The binder covers a surface of an ABM domain-containing protein from Bacteroidota, where a helical stretch meets a neighboring loop. Aromatic side chains lie in the middle of this patch, with polar and charged ones around them. The binder, an 87-residue miniprotein, meets it with a β-sheet and the surrounding loops. All structures and binding outcomes here are computed, not measured.

Target sequence: MSFKVPPDKQIAVQKVIDTYFGDLYKNGPGGMRSQCYSDNNDDCSFVHLKSFKKEAVANQHFKSLTFREYIQQLSALCNCYPRFSRLQQEQTFESIY

Starting binder: GPIPRAFIELSGRAPDGRELVFYAFVYDQPDGSLHIQFLAADEDAEPGSFEAESRAEGEAAIRRHLASFPAYRDLTDFTFDWEPLPR

This is the structural model for those sequences.
Amino acid sequence: MSFKVPPDKQIAVQKVIDTYFGDLYKNGPGGMRSQCYSDNNDDCSFVHLKSFKKEAVANQHFKSLTFREYIQQLSALCNCYPRFSRLQQEQTFESIY
Amino acid sequence: GPIPRAFIELSGRAPDGRELVFYAFVYDQPDGSLHIQFLAADEDAEPGSFEAESRAEGEAAIRRHLASFPAYRDLTDFTFDWEPLPR
Repeated sequence: MSFKVPPDKQIAVQKVIDTYFGDLYKNGPGGMRSQCYSDNNDDCSFVHLKSFKKEAVANQHFKSLTFREYIQQLSALCNCYPRFSRLQQEQTFESIY
Repeated sequence: GPIPRAFIELSGRAPDGRELVFYAFVYDQPDGSLHIQFLAADEDAEPGSFEAESRAEGEAAIRRHLASFPAYRDLTDFTFDWEPLPR
């Protein structure tokens, strides 16, 4: 999921993201990973990556109040509709130094 | 910006008799039409966005989207539950 906010909403969107991750830490389902990034060259542009071990975990999260409140609060601050995309991992590498 | 006003829980029946469940957000647009964001929970479908003039047209658009994927092309007995979201 990607989204963009006006510059005067940047602090407000950080609070929304923090609330969502706080809820995930308390009540997030097992088998879920969530990572939110901002663009270093445009701190008003965000990418939120989610992955789920099973379809059932994804469905449990999508129906949850935590997720619905997050999308409502984000959308209120965004310029446009948040964009949802499915991503496939094409390649991966990790170097431990 | 646009806030989702409803949440859809929909189900369809696979040829083997299993009930499959899917979700979408619904946004009201200024012209009175609907913007629908279909969520994908598995690898057999993609997320999708649809414009619709009515609930019935929105439901038809979701069915067409699902039918475009081989895994879901033969779903029958669709049900749609539209839950309003708080403001």

Each mutant is built on and compared with the current lead, the best-scoring design so far. Mutations always refer to the binder.

## Mutant 1

What does F7E/E83Q do to the starting design? It is predicted to bind more weakly. In the current lead, Phe7 on the first strand rests against the target's Lys63 and Arg68, and Glu83 on the fifth strand forms a salt bridge with that arginine. Glutamate at 7 might seem suited to these basic neighbors, but it gives up a broad ring, while glutamine at 83 gives up a charge. The mutant has no reliable modelled pose, and either loss could be responsible.

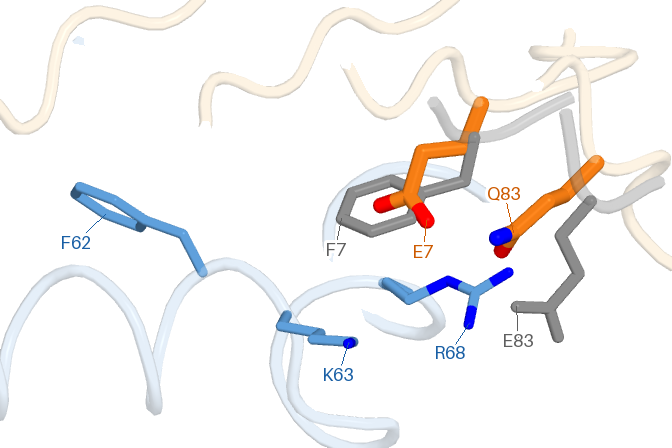
F7E/E83Q near the target's Phe62, Lys63 and Arg68, with old side chains in gray, new ones in orange and target residues in blue. Each close-up shows one of several predicted models, with close polar atoms joined by dashes; only those that persist from model to model count as bonds in the text.

## Mutant 2

How does L39R/A41W/E83V fare? It scores far below the current lead. Leu39, on the third strand, lies against the target's Phe62 and Phe84, and Ala41 in the following loop also touches Phe62. The mutant cannot be placed with confidence, but there are plausible objections to each change: arginine brings charge into a hydrophobic patch, tryptophan may crowd it, and valine cannot form the salt bridge to the target's Arg68.

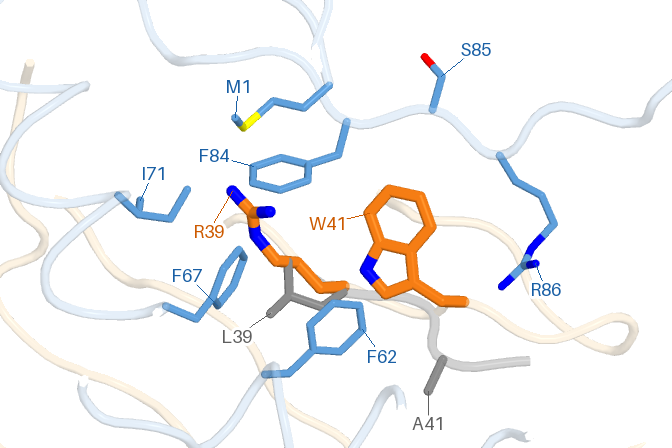
A41W and L39R laid onto the earlier design's pose, near target residues including Phe62, Phe67 and Phe84.

## Mutant 3

What follows from G1S/F7M? Predicted binding is much worse, and the binder's position becomes uncertain. Gly1, at the amino terminus, makes a backbone hydrogen bond with the target's Ala76 in the current lead. Serine could keep that bond in principle, though it allows fewer backbone shapes. Methionine at 7 is hydrophobic but offers the target's Lys63 and Arg68 no flat face. The missing ring is a suspect, although its effect is not isolated.

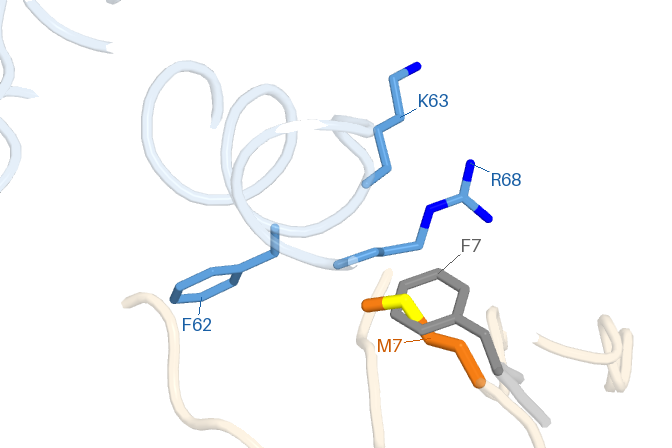
F7M beside the target's Phe62, Lys63 and Arg68.

## Mutant 4

Where does F25H/H35P/A41P land? Far below the current lead, with no dependable pose. The binder's Phe25, on the second strand, nestles against the target's Phe67, Arg68 and Ile71, and histidine is a smaller, more polar substitute. His35 on the third strand contacts the target's Tyr81. Proline there removes both that ring and a backbone NH, which may disturb the sheet, while proline at 41 constrains the loop beside the target's Phe62.

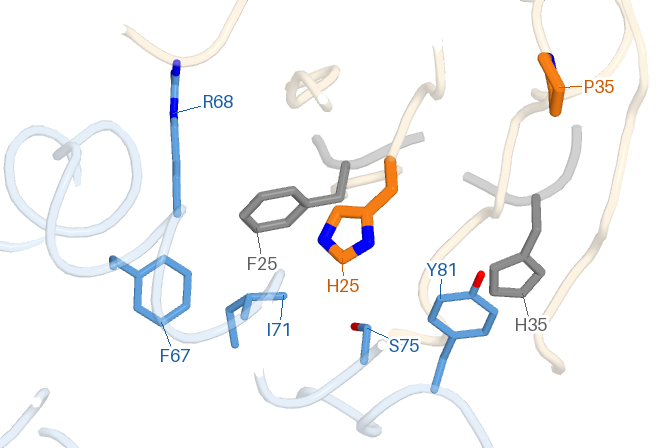
F25H and H35P with the target's Phe67, Arg68, Ile71 and Tyr81.

## Mutant 5

What is the effect of F7Y/S49D? The mutant is predicted to bind more tightly and becomes the current lead. Like phenylalanine, Tyr7 lies against the target's Arg68. It trades the Lys63 contact for one with Phe62 and hydrogen-bonds to that residue's backbone. Elsewhere, the binder's Gly1 gains a backbone hydrogen bond with the target's Cys78, Val21 reaches Asn59, and Leu39 reaches Phe67.

Position 49, on the fourth strand, has no consistent target contact as either serine or aspartate. Tyrosine, which keeps the ring and adds a hydroxyl, is therefore the likelier cause, but the two mutations are not tested separately.

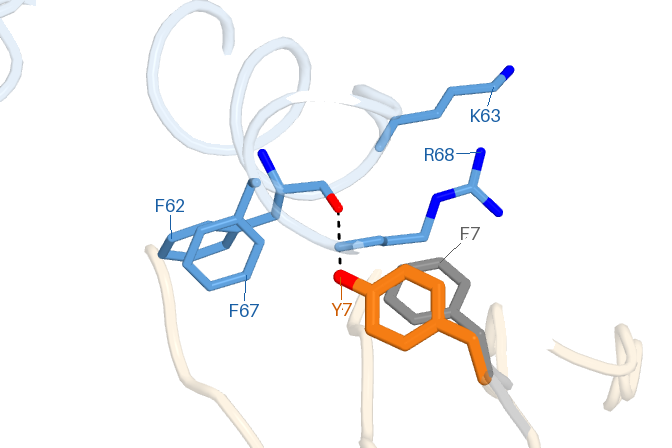
F7Y among the target's Phe62, Lys63, Phe67 and Arg68.

## Mutant 6

Does I3A change anything? It is predicted to impair binding. Ile3, in the binder's amino-terminal loop, spans the target's Gln72 and Ala76, whereas alanine reaches only Gln72. The binder also loses Pro4's backbone hydrogen bond to Gln72 and Val21's contact with Asn59. A methyl group seems too short to seat this loop against the helix.

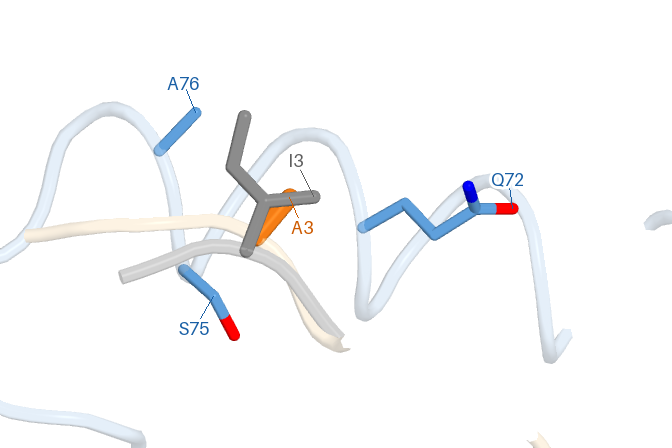
I3A next to the target's Gln72, Ser75 and Ala76.

## Mutant 7

How does A41S compare? It scores about level with the current lead and is not kept. Serine preserves alanine's contact with the target's Phe62 and adds a hydrogen bond to Asn59, while the binder's Val21 loses touch with that asparagine. A new hydrogen bond need not be a net gain, perhaps because both partners must give up water to form it.

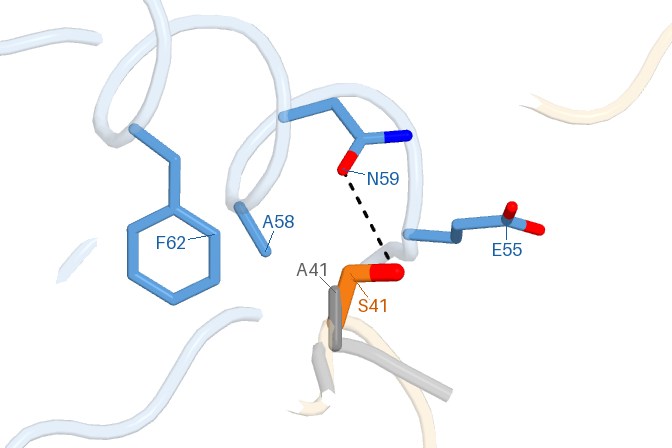
A41S with the target's Glu55, Ala58, Asn59 and Phe62.

## Mutant 8

What happens with Y23H/F25L/Y27F? The mutant is predicted to bind far more weakly, and no trustworthy pose emerges. All three positions lie on the second strand. In the current lead, Tyr23 covers the target's Asn59, Phe62 and Lys63, Phe25 covers Phe67, Arg68 and Ile71, and Tyr27 meets Tyr81. Each substitution is modest, yet together they shrink one ring, remove another and strip a hydroxyl from the third. That probably loosens the fit, though the blame cannot be divided.

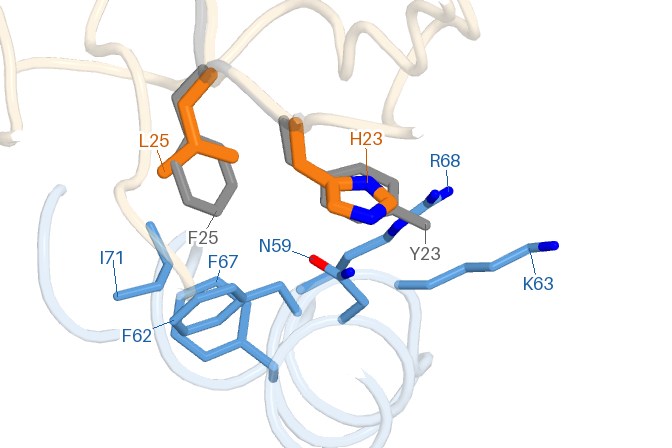
Y23H and F25L facing the target's Asn59, Phe62, Lys63, Phe67, Arg68 and Ile71.

## Mutant 9

What does P4K/L39V/E83R bring? A score far below the current lead, and an unresolved binding position. The binder's Pro4 sits against the target's Gln72 and hydrogen-bonds to it through the backbone; lysine would make this loop more flexible. Valine at 39 has less reach than leucine toward the target's Phe62, Phe67 and Phe84. Arginine at 83 replaces the salt bridge to the target's Arg68 with likely repulsion. Any of these could contribute.

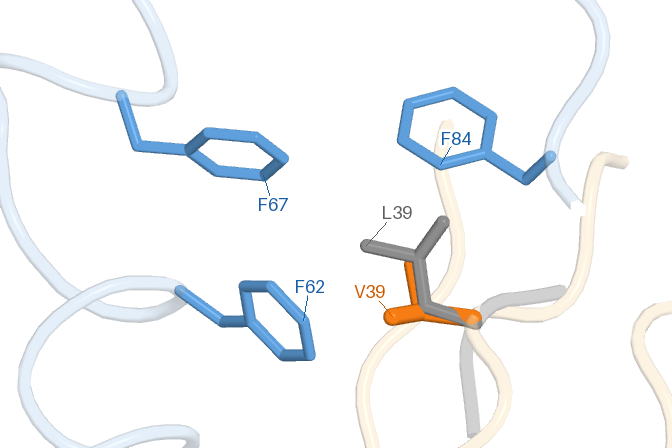
L39V laid onto the earlier design's pose, beside the target's Phe62, Phe67 and Phe84.

## Mutant 10

How does L39F perform? It is predicted to improve binding and is carried forward. Phenylalanine touches the same target residues as leucine, Phe62, Phe67 and Phe84, but its larger, flat side chain probably fills this aromatic cluster better. As the only mutation, it can take the credit.

The surroundings adjust too. The binder's Glu9 gains a salt bridge with the target's Lys63, Tyr23 hydrogen-bonds to Asn59, and Phe25 reaches Phe84. In exchange, Gly1 loses its bond to Cys78, Ile3 leaves Gln72, and Tyr7 no longer packs against Phe62.

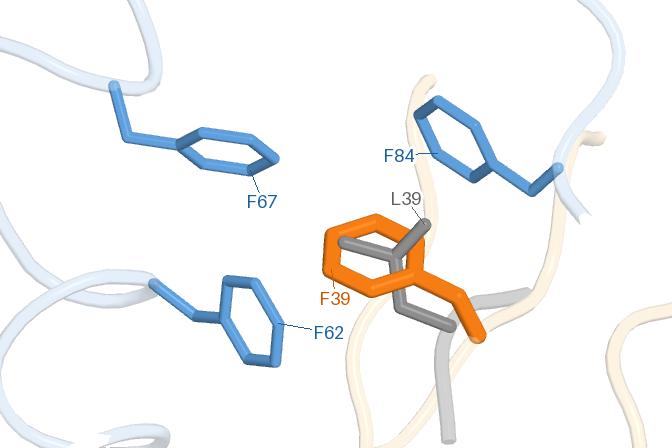
L39F among the target's Phe62, Phe67 and Phe84.

## Mutant 11

What comes of A41G/P86L? This pair is predicted to bind worse. The binder's Ala41 touches the target's Ala58 and Phe62, but glycine makes no lasting contact. Its neighbor Ala40 picks up Phe62 while losing a backbone hydrogen bond to the target's Arg86.

Near the binder's carboxyl terminus, Leu86 spreads over the target's Arg68, Glu69 and Gln72 but lacks proline's backbone hydrogen bond to Gln72. Leu85 gains contact with Arg68, while Phe25 loses it and Val21 leaves Asn59. Both mutations increase loop flexibility, which may outweigh the added packing.

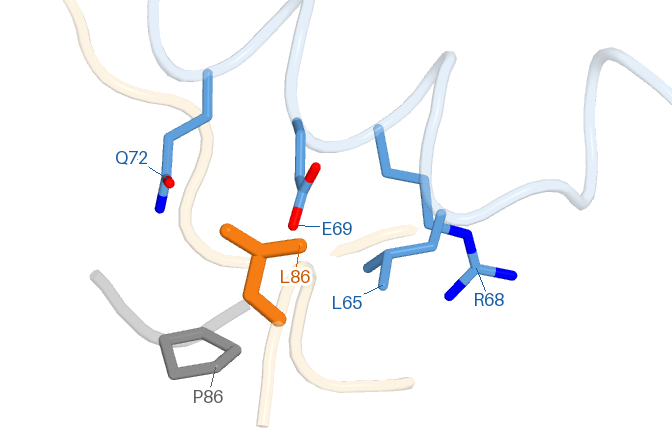
P86L beside the target's Leu65, Arg68, Glu69 and Gln72.

## Mutant 12

Does D42S shift the balance? Predicted binding is essentially unchanged, so the current lead stands. Asp42, in a binder loop, sits near the like-charged Glu55 of the target. Serine removes that pairing and keeps the backbone hydrogen bond to the target's Arg86. Meanwhile, the binder's Val21 leaves Asn59 and Leu85 moves from Gln72 to Arg68. The repulsion may be mild, or its relief may be offset by these shifts.

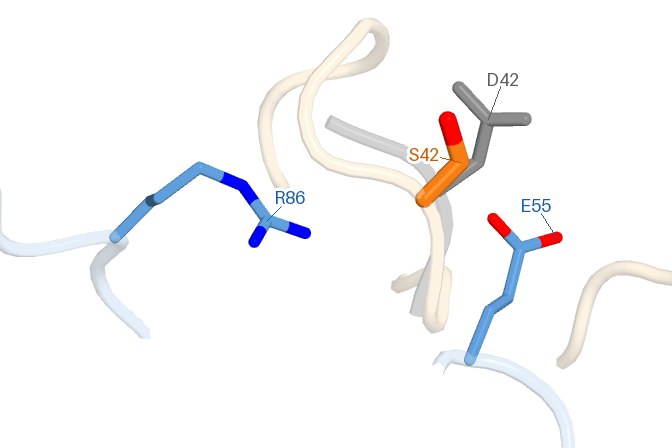
D42S with the target's Glu55 and Arg86.

## Mutant 13

What is the result of E9V/R18M/Y23D? It is predicted to impair binding severely, leaving the pose undetermined. Valine at 9, on the first strand, cannot make glutamate's salt bridge with the target's Lys63. Aspartate at 23 lacks the ring and reach with which tyrosine covers the target's Asn59, Phe62 and Lys63 and hydrogen-bonds to Asn59. The binder's Arg18 only grazes Glu55, so the other two mutations are the stronger suspects.

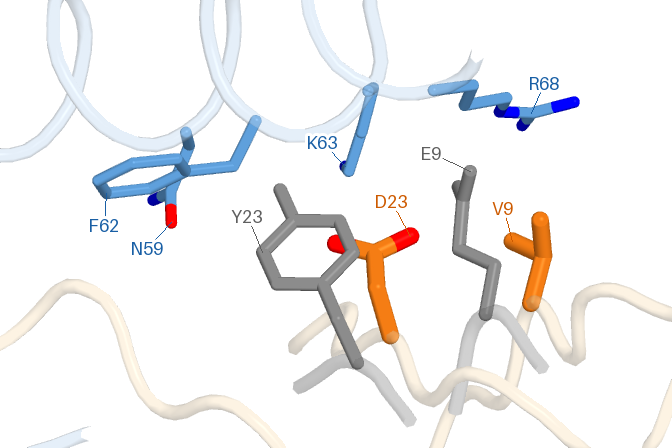
Y23D and E9V near the target's Asn59, Phe62, Lys63 and Arg68.

## Mutant 14

How does Q29R/A45V/R63K score? Above the current lead, which it replaces. The contacts at the mutated sites do not explain why. On the second strand, Gln29 hydrogen-bonds to the target's Tyr81, which arginine merely brushes. In the loop, Val45 keeps alanine's backbone hydrogen bond to the target's Arg86. The binder's own position 63, in its helix, stays clear of the target.

Farther off, the binder's Pro2 gains a backbone hydrogen bond with Ala76 and Ile3 regains Gln72, while Leu85 loses Gln72. A better-seated amino terminus is a possible reason, but no single mutation can be credited.

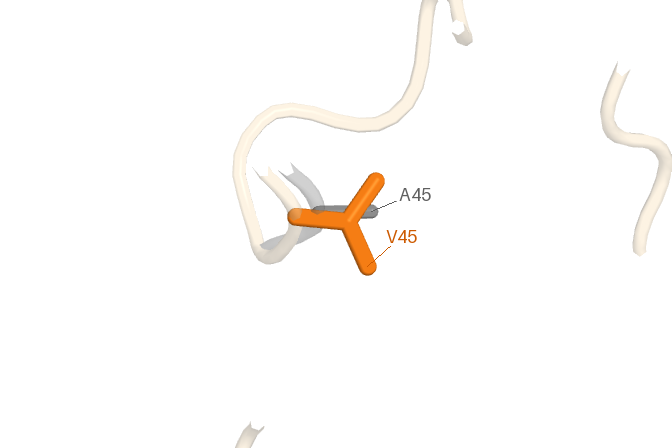
A45V, with no target residue close enough to be drawn.

## Mutant 15

What difference does G48A make? Almost none to predicted binding, and it is not adopted. Neither glycine nor alanine at this fourth-strand position holds a contact with the target, so the added methyl group appears to be simply tolerated.

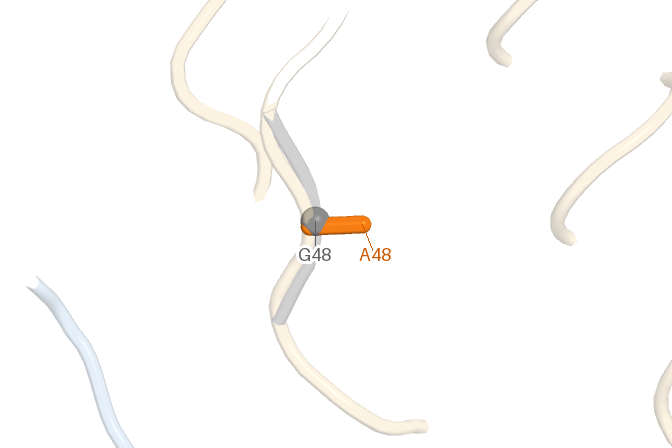
G48A, with no target residue near enough to show.

## Mutant 16

Where does E43P rank? It scores about the same as the current lead, which is retained. The binder's Glu43 only skims the target's Arg86, and proline skims both Arg86 and Glu55. Neither charge nor stiffness seems to matter much at this peripheral loop position.

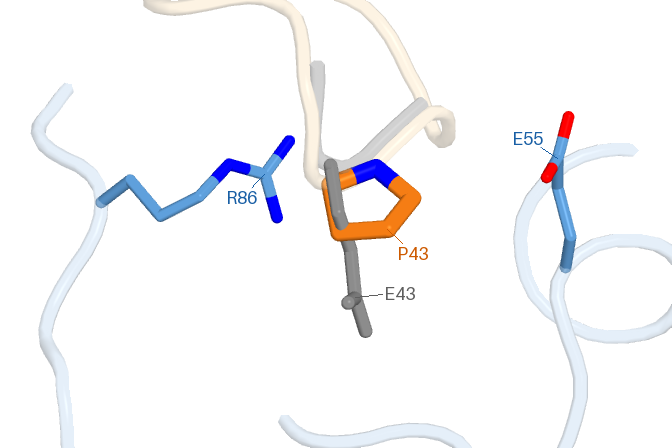
E43P near the target's Glu55 and Arg86.

## Mutant 17

What does I3V do? It is predicted to bind about as well as the current lead and is not taken forward. Valine keeps isoleucine's contact with the target's Ala76 but loses Gln72, and the binder's Pro2 loses its backbone bond to Ala76. Alanine at this position, on an earlier lead, keeps Gln72, loses Ala76 and scores lower. Together they suggest that reaching Ala76 is the more useful job of this side chain.

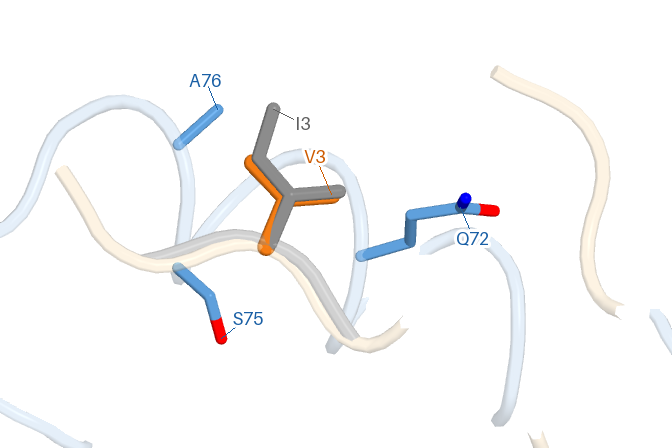
I3V beside the target's Gln72, Ser75 and Ala76.

## The resulting design

The best design overall is mutant 14, which carries F7Y/Q29R/L39F/A45V/S49D/R63K. It is predicted to bind far more tightly than the starting binder, and its interface is modelled with confidence.

Final binder: GPIPRAYIELSGRAPDGRELVFYAFVYDRPDGSLHIQFFAADEDVEPGDFEAESRAEGEAAIKRHLASFPAYRDLTDFTFDWEPLPR

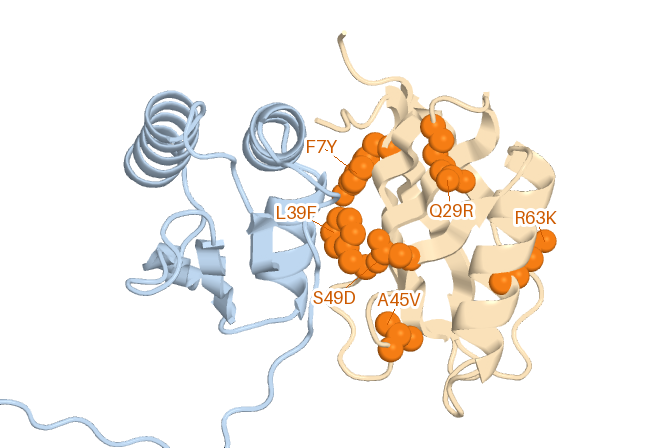
The whole final complex, with the target in pale blue, the binder in pale orange and side chains that differ from the start as orange spheres.

## What this target wants

The predictions favor an aromatic center. The clearest evidence is for phenylalanine at binder position 39, against the target's Phe62, Phe67 and Phe84. Beside it, Phe25 covers Phe67, Arg68, Ile71 and Phe84, and Tyr23 covers Asn59, Phe62 and Lys63. Tyr7 lays its ring against Arg68 and bonds to the backbone of Phe62, while Tyr27 and His35 meet Tyr81.

At the rim, the favored design pairs the binder's Glu9 with the target's Lys63 and Glu83 with Arg68. Position 3 suits a branched hydrophobic residue that reaches Ala76, and position 41 suits a small one, alanine or serine. Backbone hydrogen bonds to the target's Gln72, Ala76 and Arg86 hold the binder's ends and loop in place. Binder positions 42, 43 and 48 accept the substitutions tried with little predicted effect.

The predictions disfavor shortening position 3 to alanine. They also disfavor mutants that shrink or charge the central hydrophobic residues, remove the acids at 9 or 83, put proline into the third strand, or replace the prolines at 4 or 86. Those changes all occur in combinations, so they are cautions rather than individually established rules.